Side-chain changes in a nanobody directed at acyl-CoA thioesterase-1

The target is acyl-CoA thioesterase-1 from Rhodobacterales: MGKALAVGLFMGGPVWAEEVVVAALGDSLTHGYGLAPEKGFVPALERWLTAQGADVRLINAGVSGDTTQGGLARVGWTLTPEVDAMIVALGGNDVLRAIDPAVSRGNLAGIIEAARAQGVEILLVGMRAPLNYGAAYKEAFDGMYGALSEEYGVALAPDFFEGLRDVPTEEMGSVMQGDGLHPNAAGVERIVEALGPYVLQFVEGVD

The starting nanobody, numbered sequentially rather than by an antibody scheme, is: QVQLQESGGGLVQPGGSLRLSCAASGTSRLGYNMGWYRQAPGKERELVASIDFFDKLYYAESVEGRFTISRDNVKNTLYLQMNSLKPEDTAMYYCRDFVTGSWGQGTQVTVSS

The predicted pose of the binder on its target:
Amino acid sequence: MGKALAVGLFMGGPVWAEEVVVAALGDSLTHGYGLAPEKGFVPALERWLTAQGADVRLINAGVSGDTTQGGLARVGWTLTPEVDAMIVALGGNDVLRAIDPAVSRGNLAGIIEAARAQGVEILLVGMRAPLNYGAAYKEAFDGMYGALSEEYGVALAPDFFEGLRDVPTEEMGSVMQGDGLHPNAAGVERIVEALGPYVLQFVEGVD
Amino acid sequence: QVQLQESGGGLVQPGGSLRLSCAASGTSRLGYNMGWYRQAPGKERELVASIDFFDKLYYAESVEGRFTISRDNVKNTLYLQMNSLKPEDTAMYYCRDFVTGSWGQGTQVTVSS
């Protein structure tokens, strides 16, 4: 009652568009492990988007150590009524634990299905496996993100670490924490620079 | 902190093979950005092979086609498979973690008839 008849107002751009609330469902990379709160991925991405003129609010739903199963188990809690869209960046811990990619894919599919049931748009963020489990494992794991994007028609961004690809190998200490797994603050900024355009396009497409 | 330990060096005839291992110890984990260096007597330490976070590989021209770098994150170990060894490959071999800048203590490879 009362919402459907704003038809008389014809405005260009997002002037009457409300804030897009985006939940970032993820692991330690999303949570911001080892970093001051304002230096983590979610706050950095929000600042980047705001600087591009987007009217967004990001909810940090990162849990350190979470696998795709962990994300699936809590996706219902993440999908509160205020959430318009969700970024899903999971799979890194699945790789660390050598979880079968078929299991990881099934869990991600479940997350996508839960979001669709609530009318929430999904941006899936890729992850990659190293070759140490064999080429078949890597092919299955790396390929599941694109396959899910095609199957469900959800948006896809490149690998979470894409922004670090151009950093010379010998300079990785300038963008990574000492564990070699988590980015430092400078690394987060590079990651946001690479992923930001995909997130911006995604949020601009959310109704 | 990363503590690196190389192993697998030894004496081998020309044309032979060796597999070097680099293991992280203590509470440390191998990072994804690792390399193998070597230092022959009287020479500077040179990068032989490296692998980065994206599995991008580098090989020095002198070893390309003969050496293969790989890693096993389950065993927390970096490997260098060295085939078709030549006397010029004789050196102390070191692994390095590019994130921390840490070096191992080295393992000697000697190729002689």

All structures and differences in binding described here come from computation, not experiment.

The first mutant carries Tyr32→Ser in CDR1, where the tyrosine rests against target Pro130. It is predicted to bind much like the starting design, which remains the running best. The serine only grazes target Gly180, so the lost ring contact appears to contribute little.

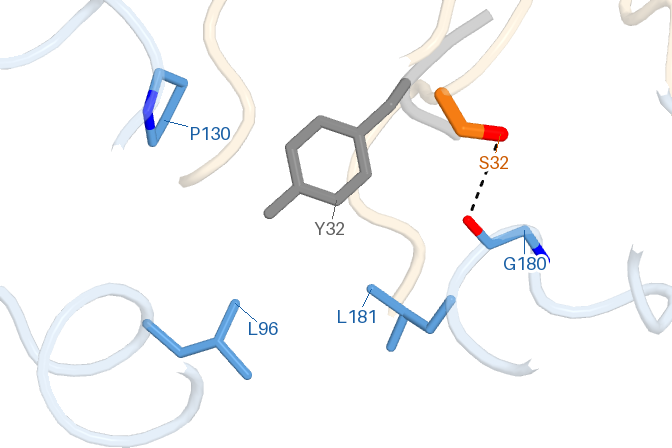
Tyr32→Ser near target Pro130 and Gly180, with the old side chain in gray, the new one in orange and target residues in blue. Only one of the repeated predictions is pictured each time, with dashes for its possible hydrogen bonds; the text counts only contacts that most of the models share.

In CDR2, Asp55→Lys replaces a residue that forms a salt bridge with target Lys138. Carrying this change, the binder is predicted to bind far worse than the running best, and the change is dropped. No reliable pose emerges, but repulsion between the two lysines is a plausible cause.

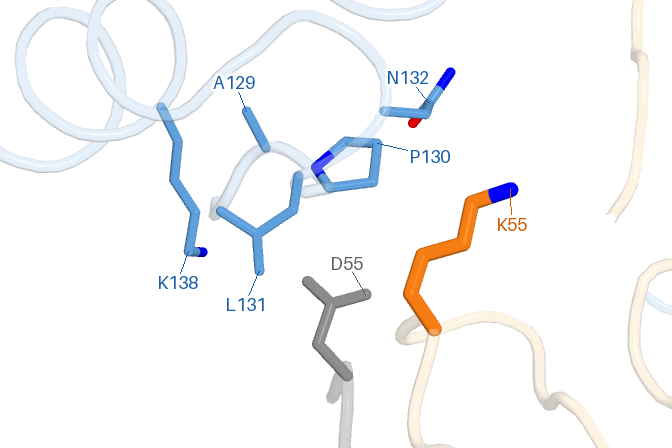
Asp55→Lys beside target Pro130, Leu131 and Lys138.

Asp55→Glu lengthens the same salt-bridging side chain by one methylene. Predicted binding rises, and this mutant becomes the running best. Glu55 gives up the salt bridge, lies against target Pro130 and Leu131, and hydrogen-bonds to the Leu131 backbone, which the extra length probably brings within reach. Elsewhere, binder Asp52 and Lys56 gain hydrogen bonds to target Thr169 and the Arg165 backbone, respectively. Binder Phe53 meets target Met176, while binder Thr100 leaves target Gly178.

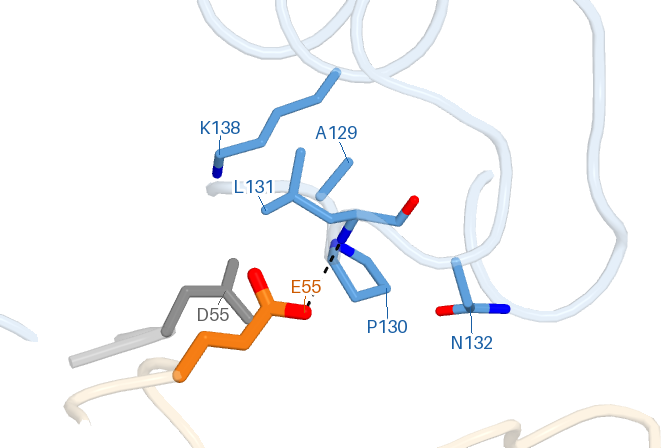
Asp55→Glu with target Pro130, Leu131 and Lys138.

The next mutant combines Phe53→Met, Phe54→Asn and Lys56→Ile in CDR2. Phe53 contacts target Phe161 and Met176, Phe54 contacts target Phe161, Leu164 and Arg165, and Lys56 hydrogen-bonds to the target backbone at Arg165 and Val167. Following these changes, the target is expected to be bound far worse, and none is kept. The mutant cannot be placed with confidence. A small polar asparagine may suit the largely hydrophobic patch poorly, although the three effects cannot be separated.

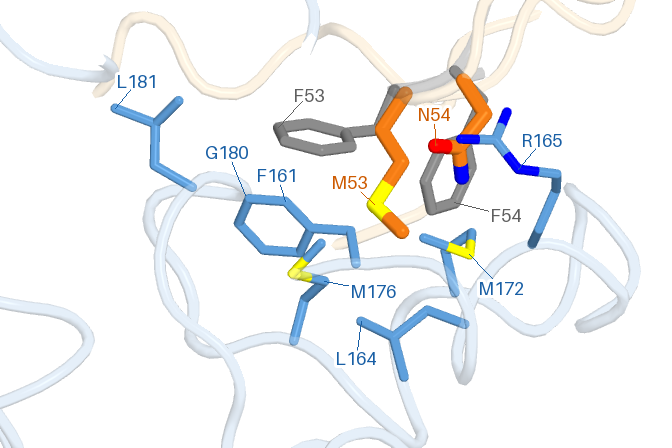
Phe53→Met and Phe54→Asn, overlaid on the earlier design's pose, near target Phe161, Leu164, Arg165 and Met176.

Consider next Asp52→Asn, at a CDR2 residue that touches target Thr169 and hydrogen-bonds to it. The change helps predicted binding and joins the running best. Asn52 keeps both interactions, while binder Lys56 loses its bond to the target Arg165 backbone. The contacts do not explain the gain, though a neutral amide may be easier to bury than a carboxylate.

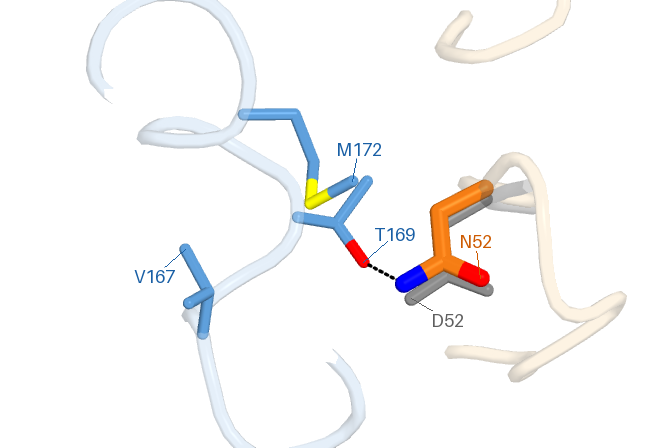
Asp52→Asn beside target Val167, Thr169 and Met172.

Leu30→Tyr and Gly31→Thr, at CDR1 positions with no steady hold on the target, are paired with Phe53→Met, whose ring now touches target Phe161 and Leu181. Together they strengthen computed binding, and all three are carried forward. Tyr30 lies against target Gly180 and Leu181 and forms a backbone-to-backbone hydrogen bond with Asp179, whereas Thr31 makes no lasting contact. Met53 settles among target Phe161, Met172 and Met176, and binder Val99 picks up Met176 as well. The new CDR1 contacts and the flexible methionine could both help, but neither is tested alone.

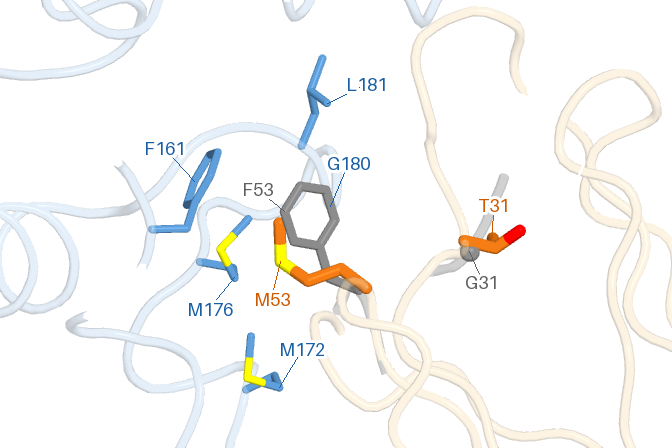
Phe53→Met and Gly31→Thr with target Phe161, Met172, Met176, Gly180 and Leu181.

Tyr32→Leu alters a ring that by now only brushes target Leu96, Gly180 and Leu181. This mutant is predicted to bind about as tightly as the running best, which stays in place. The leucine skims Gly180 and Leu181 and, like the earlier serine, suggests that little depends on this side chain.

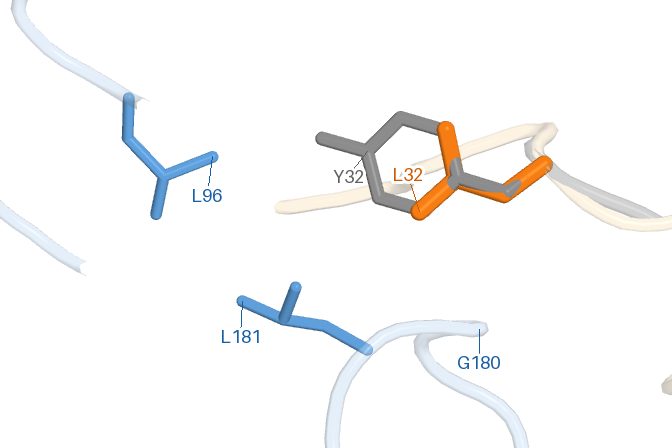
Tyr32→Leu near target Leu96, Gly180 and Leu181.

Another mutant brings together Asn33→Tyr, Ser50→Gly and Lys56→Arg. Asn33 in CDR1 sits against target Met172, and the two CDR2 residues lightly touch target Thr169. With these changes the binder is expected to bind far worse, and they are discarded. There is no dependable pose to inspect. A bulky tyrosine could crowd Met172, or the glycine could loosen CDR2, but both ideas are conjecture.

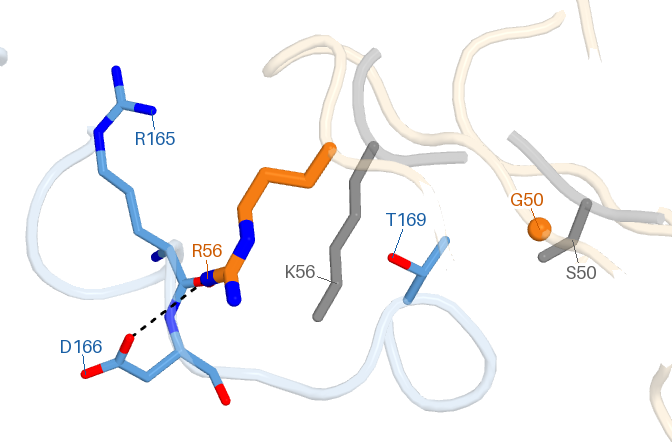
Lys56→Arg and Ser50→Gly near target Arg165, Asp166 and Thr169.

Phe54→Trp enlarges the ring that meets target Phe161, Leu164 and Arg165. Modelled binding drops, so phenylalanine stays. Trp54 retains these partners, reaches target Met172 and hydrogen-bonds to target Asp159, and binder Phe98 gains a backbone bond with target Gly173. However, binder Met53 loses target Met176, and binder Glu55 loses target Pro130. The larger ring seems to win its contacts by unsettling its neighbours.

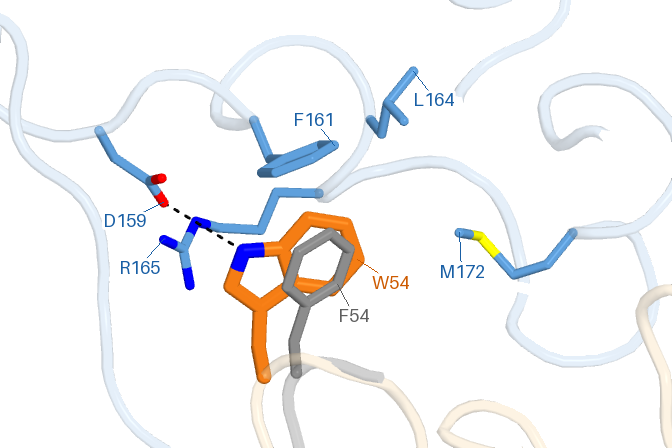
Phe54→Trp among target Asp159, Phe161, Leu164, Arg165 and Met172.

Phe54→Met, at the same patch, is next joined by Phe98→Leu and Val99→Ile in CDR3. Phe98 covers target Thr169 and Glu170, and Val99 touches target Met172, Gly173, Met176, Gly178 and Gly180. The target is predicted to be held far less well, and the running best is unchanged. Met54 keeps the partners of the phenylalanine, and binder Lys56 regains its bond to the target Arg165 backbone, but Leu98 loses Glu170 and Ile99 loses Gly173. Removing two aromatic rings may leave a poorer fit, though the cost cannot be assigned to one change.

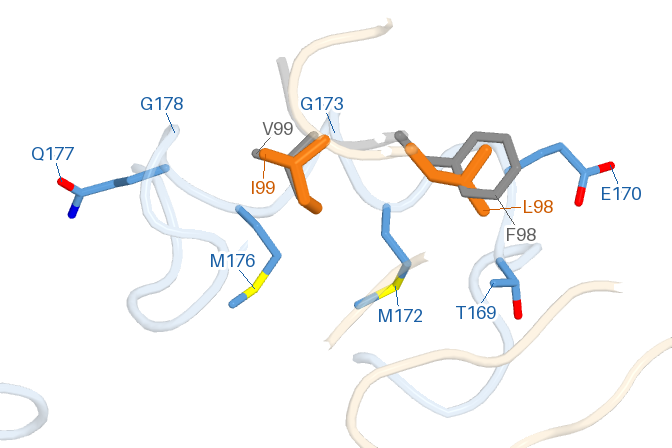
Val99→Ile and Phe98→Leu with target Thr169, Glu170, Met172, Gly173 and Met176.

Tyr30→His, Met53→Trp and Glu55→Trp form the next mutant. Tyr30 holds the target's Asp179 to Leu181 loop, Met53 lies among target Phe161, Met172 and Met176, and Glu55 engages target Pro130 and Leu131. The combination greatly hurts predicted binding and is set aside. His30 only grazes Asp179, Trp53 trades its partners for Leu181, and Trp55 touches Pro130 and target Asn132 without the Leu131 hydrogen bond. Binder Asn33 gains a bond to the target Gly180 backbone, which apparently cannot offset disruption at three sites.

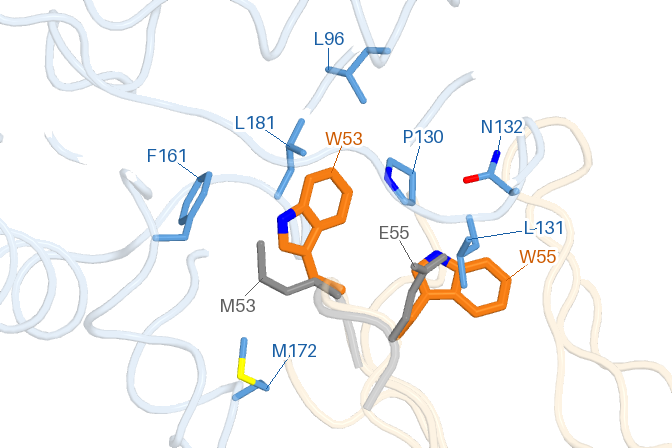
Glu55→Trp and Met53→Trp near target Pro130, Leu131, Asn132, Phe161, Met172 and Leu181.

Phe98→Val shrinks the side chain lying over target Thr169 and Glu170. It weakens computed binding and is not retained. Val98 reaches only Thr169. Binder Tyr32 gains target Gly180 and Leu181, and binder Asn33 bonds to the Gly180 backbone, but binder Tyr30, Asn73 and Val99 lose target Leu181, Asn132 and Gly180, respectively. The ring may therefore both cover Glu170 and steady the pose.

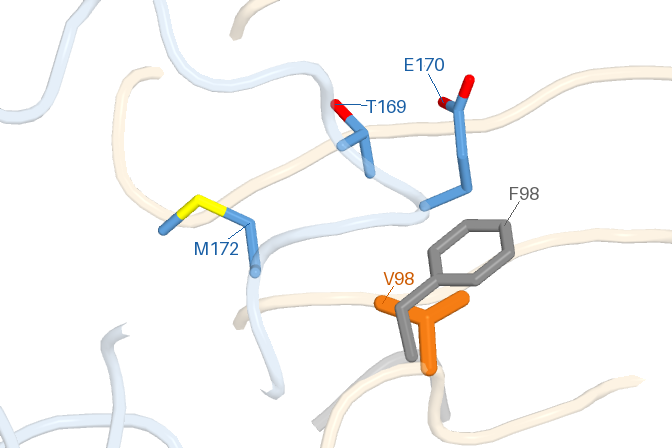
Phe98→Val beside target Thr169, Glu170 and Met172.

A further mutant combines Tyr30→His, Ile51→Leu and Phe98→Trp. Tyr30 engages target Asp179, Gly180 and Leu181, Ile51 in CDR2 brushes target Thr169, and Phe98 covers Thr169 and Glu170. It is predicted to bind much more loosely than the running best and is dropped. Leu51 and Trp98 keep the former contacts, while His30 touches Asp179 and Gly180 but loses Leu181 and the backbone bond. Binder Tyr32 moves against Gly180 and Leu181, and binder Asn73 leaves target Asn132. The altered hold at position 30 is a possible cause, although it is not isolated.

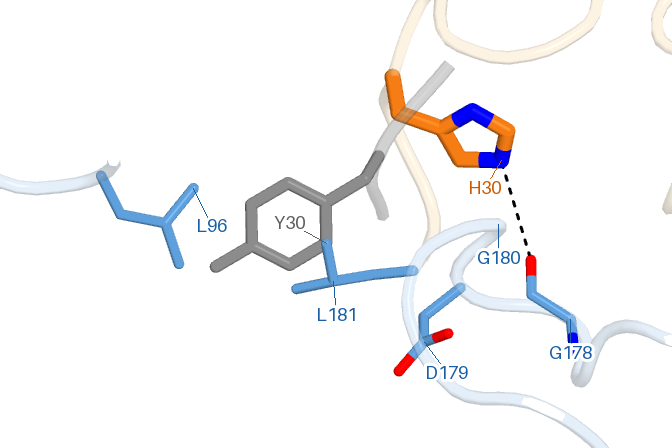
Tyr30→His near target Asp179, Gly180 and Leu181.

Val99→Ile alone adds a carbon to the side chain that touches target Met172, Gly173, Met176, Gly178 and Gly180. Carrying it, the binder is expected to bind like the running best, and valine is kept. Ile99 preserves every partner except Gly173. The site seems to accept either branched residue, so the earlier loss in combination probably owes more to Phe54→Met, Phe98→Leu or both.

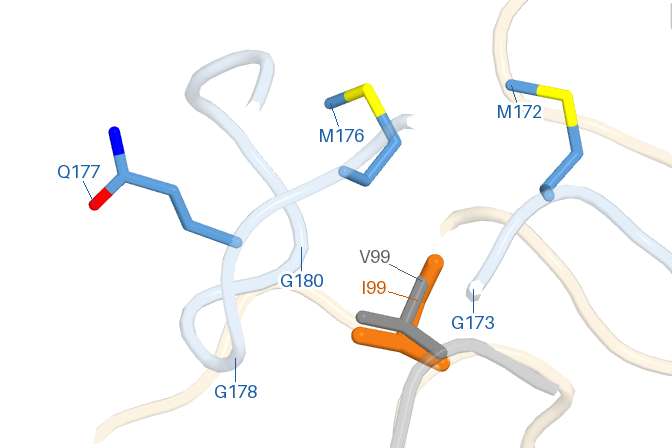
Val99→Ile among target Met172, Gly173, Met176, Gly178 and Gly180.

Tyr30→Leu and Glu55→Asp restore two starting residues, alongside Asn33→Tyr. Tyr30 and Glu55 hydrogen-bond to the target backbone at Asp179 and Leu131, respectively, and Asn33 touches target Met172. Predicted binding falls sharply, and the running best stands. Leu30 has no steady contact, Asp55 touches Leu131 without the bond, and Tyr33 meets target Met172 and Gly180. Binder Tyr32 and Ser50 gain target Leu181 and Thr169, respectively, but binder Met53 loses target Met172 and Met176, and binder Val99 loses target Gly173. Crowding by Tyr33 may compound the loss of the backbone bonds.

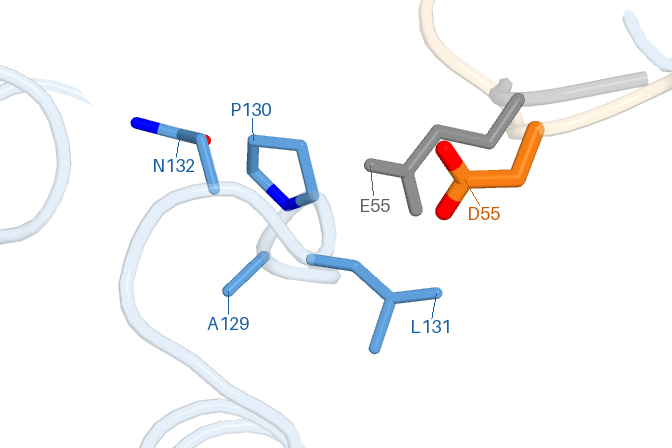
Glu55→Asp beside target Ala129, Pro130, Leu131 and Asn132.

The best design overall carries Leu30→Tyr, Gly31→Thr, Asp52→Asn, Phe53→Met and Asp55→Glu. It has a confidently modelled interface and is predicted to bind far better than the starting nanobody.

Its sequence is: QVQLQESGGGLVQPGGSLRLSCAASGTSRYTYNMGWYRQAPGKERELVASINMFEKLYYAESVEGRFTISRDNVKNTLYLQMNSLKPEDTAMYYCRDFVTGSWGQGTQVTVSS

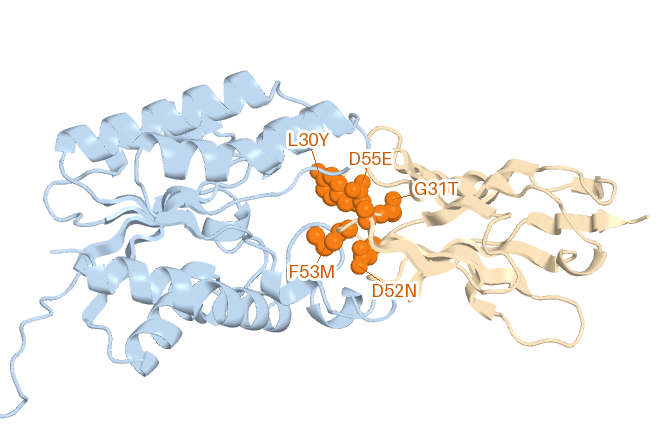
The final complex, with the target in pale blue, the binder in pale orange and the side chains that differ from the start as orange spheres.

Against this target, the predictions favor well-fitted hydrophobic side chains flanked by hydrogen bonds. Binder Met53, Phe54 and Val99 cover the surface around target Phe161, Leu164, Met172 and Met176, with isoleucine an acceptable alternative at position 99. Binder Phe98 provides a ring over target Thr169 and Glu170. Position 52 favors a neutral amide at target Thr169, and position 55 a glutamate long enough to reach the target Leu131 backbone. Tyrosine at position 30 appears to suit the target's Asp179 to Leu181 loop, although the evidence for it and for Met53 comes only from combined changes. Position 32 tolerates both serine and leucine.

The predictions disfavor lysine at binder position 55, tryptophan at 54 and valine at 98. Tyrosine at 33, histidine at 30 and tryptophan at 53 or 55 are also suspect, but appear only alongside other changes. New contacts are not sufficient in themselves, since several mutants gain some while disturbing others and are predicted to bind worse.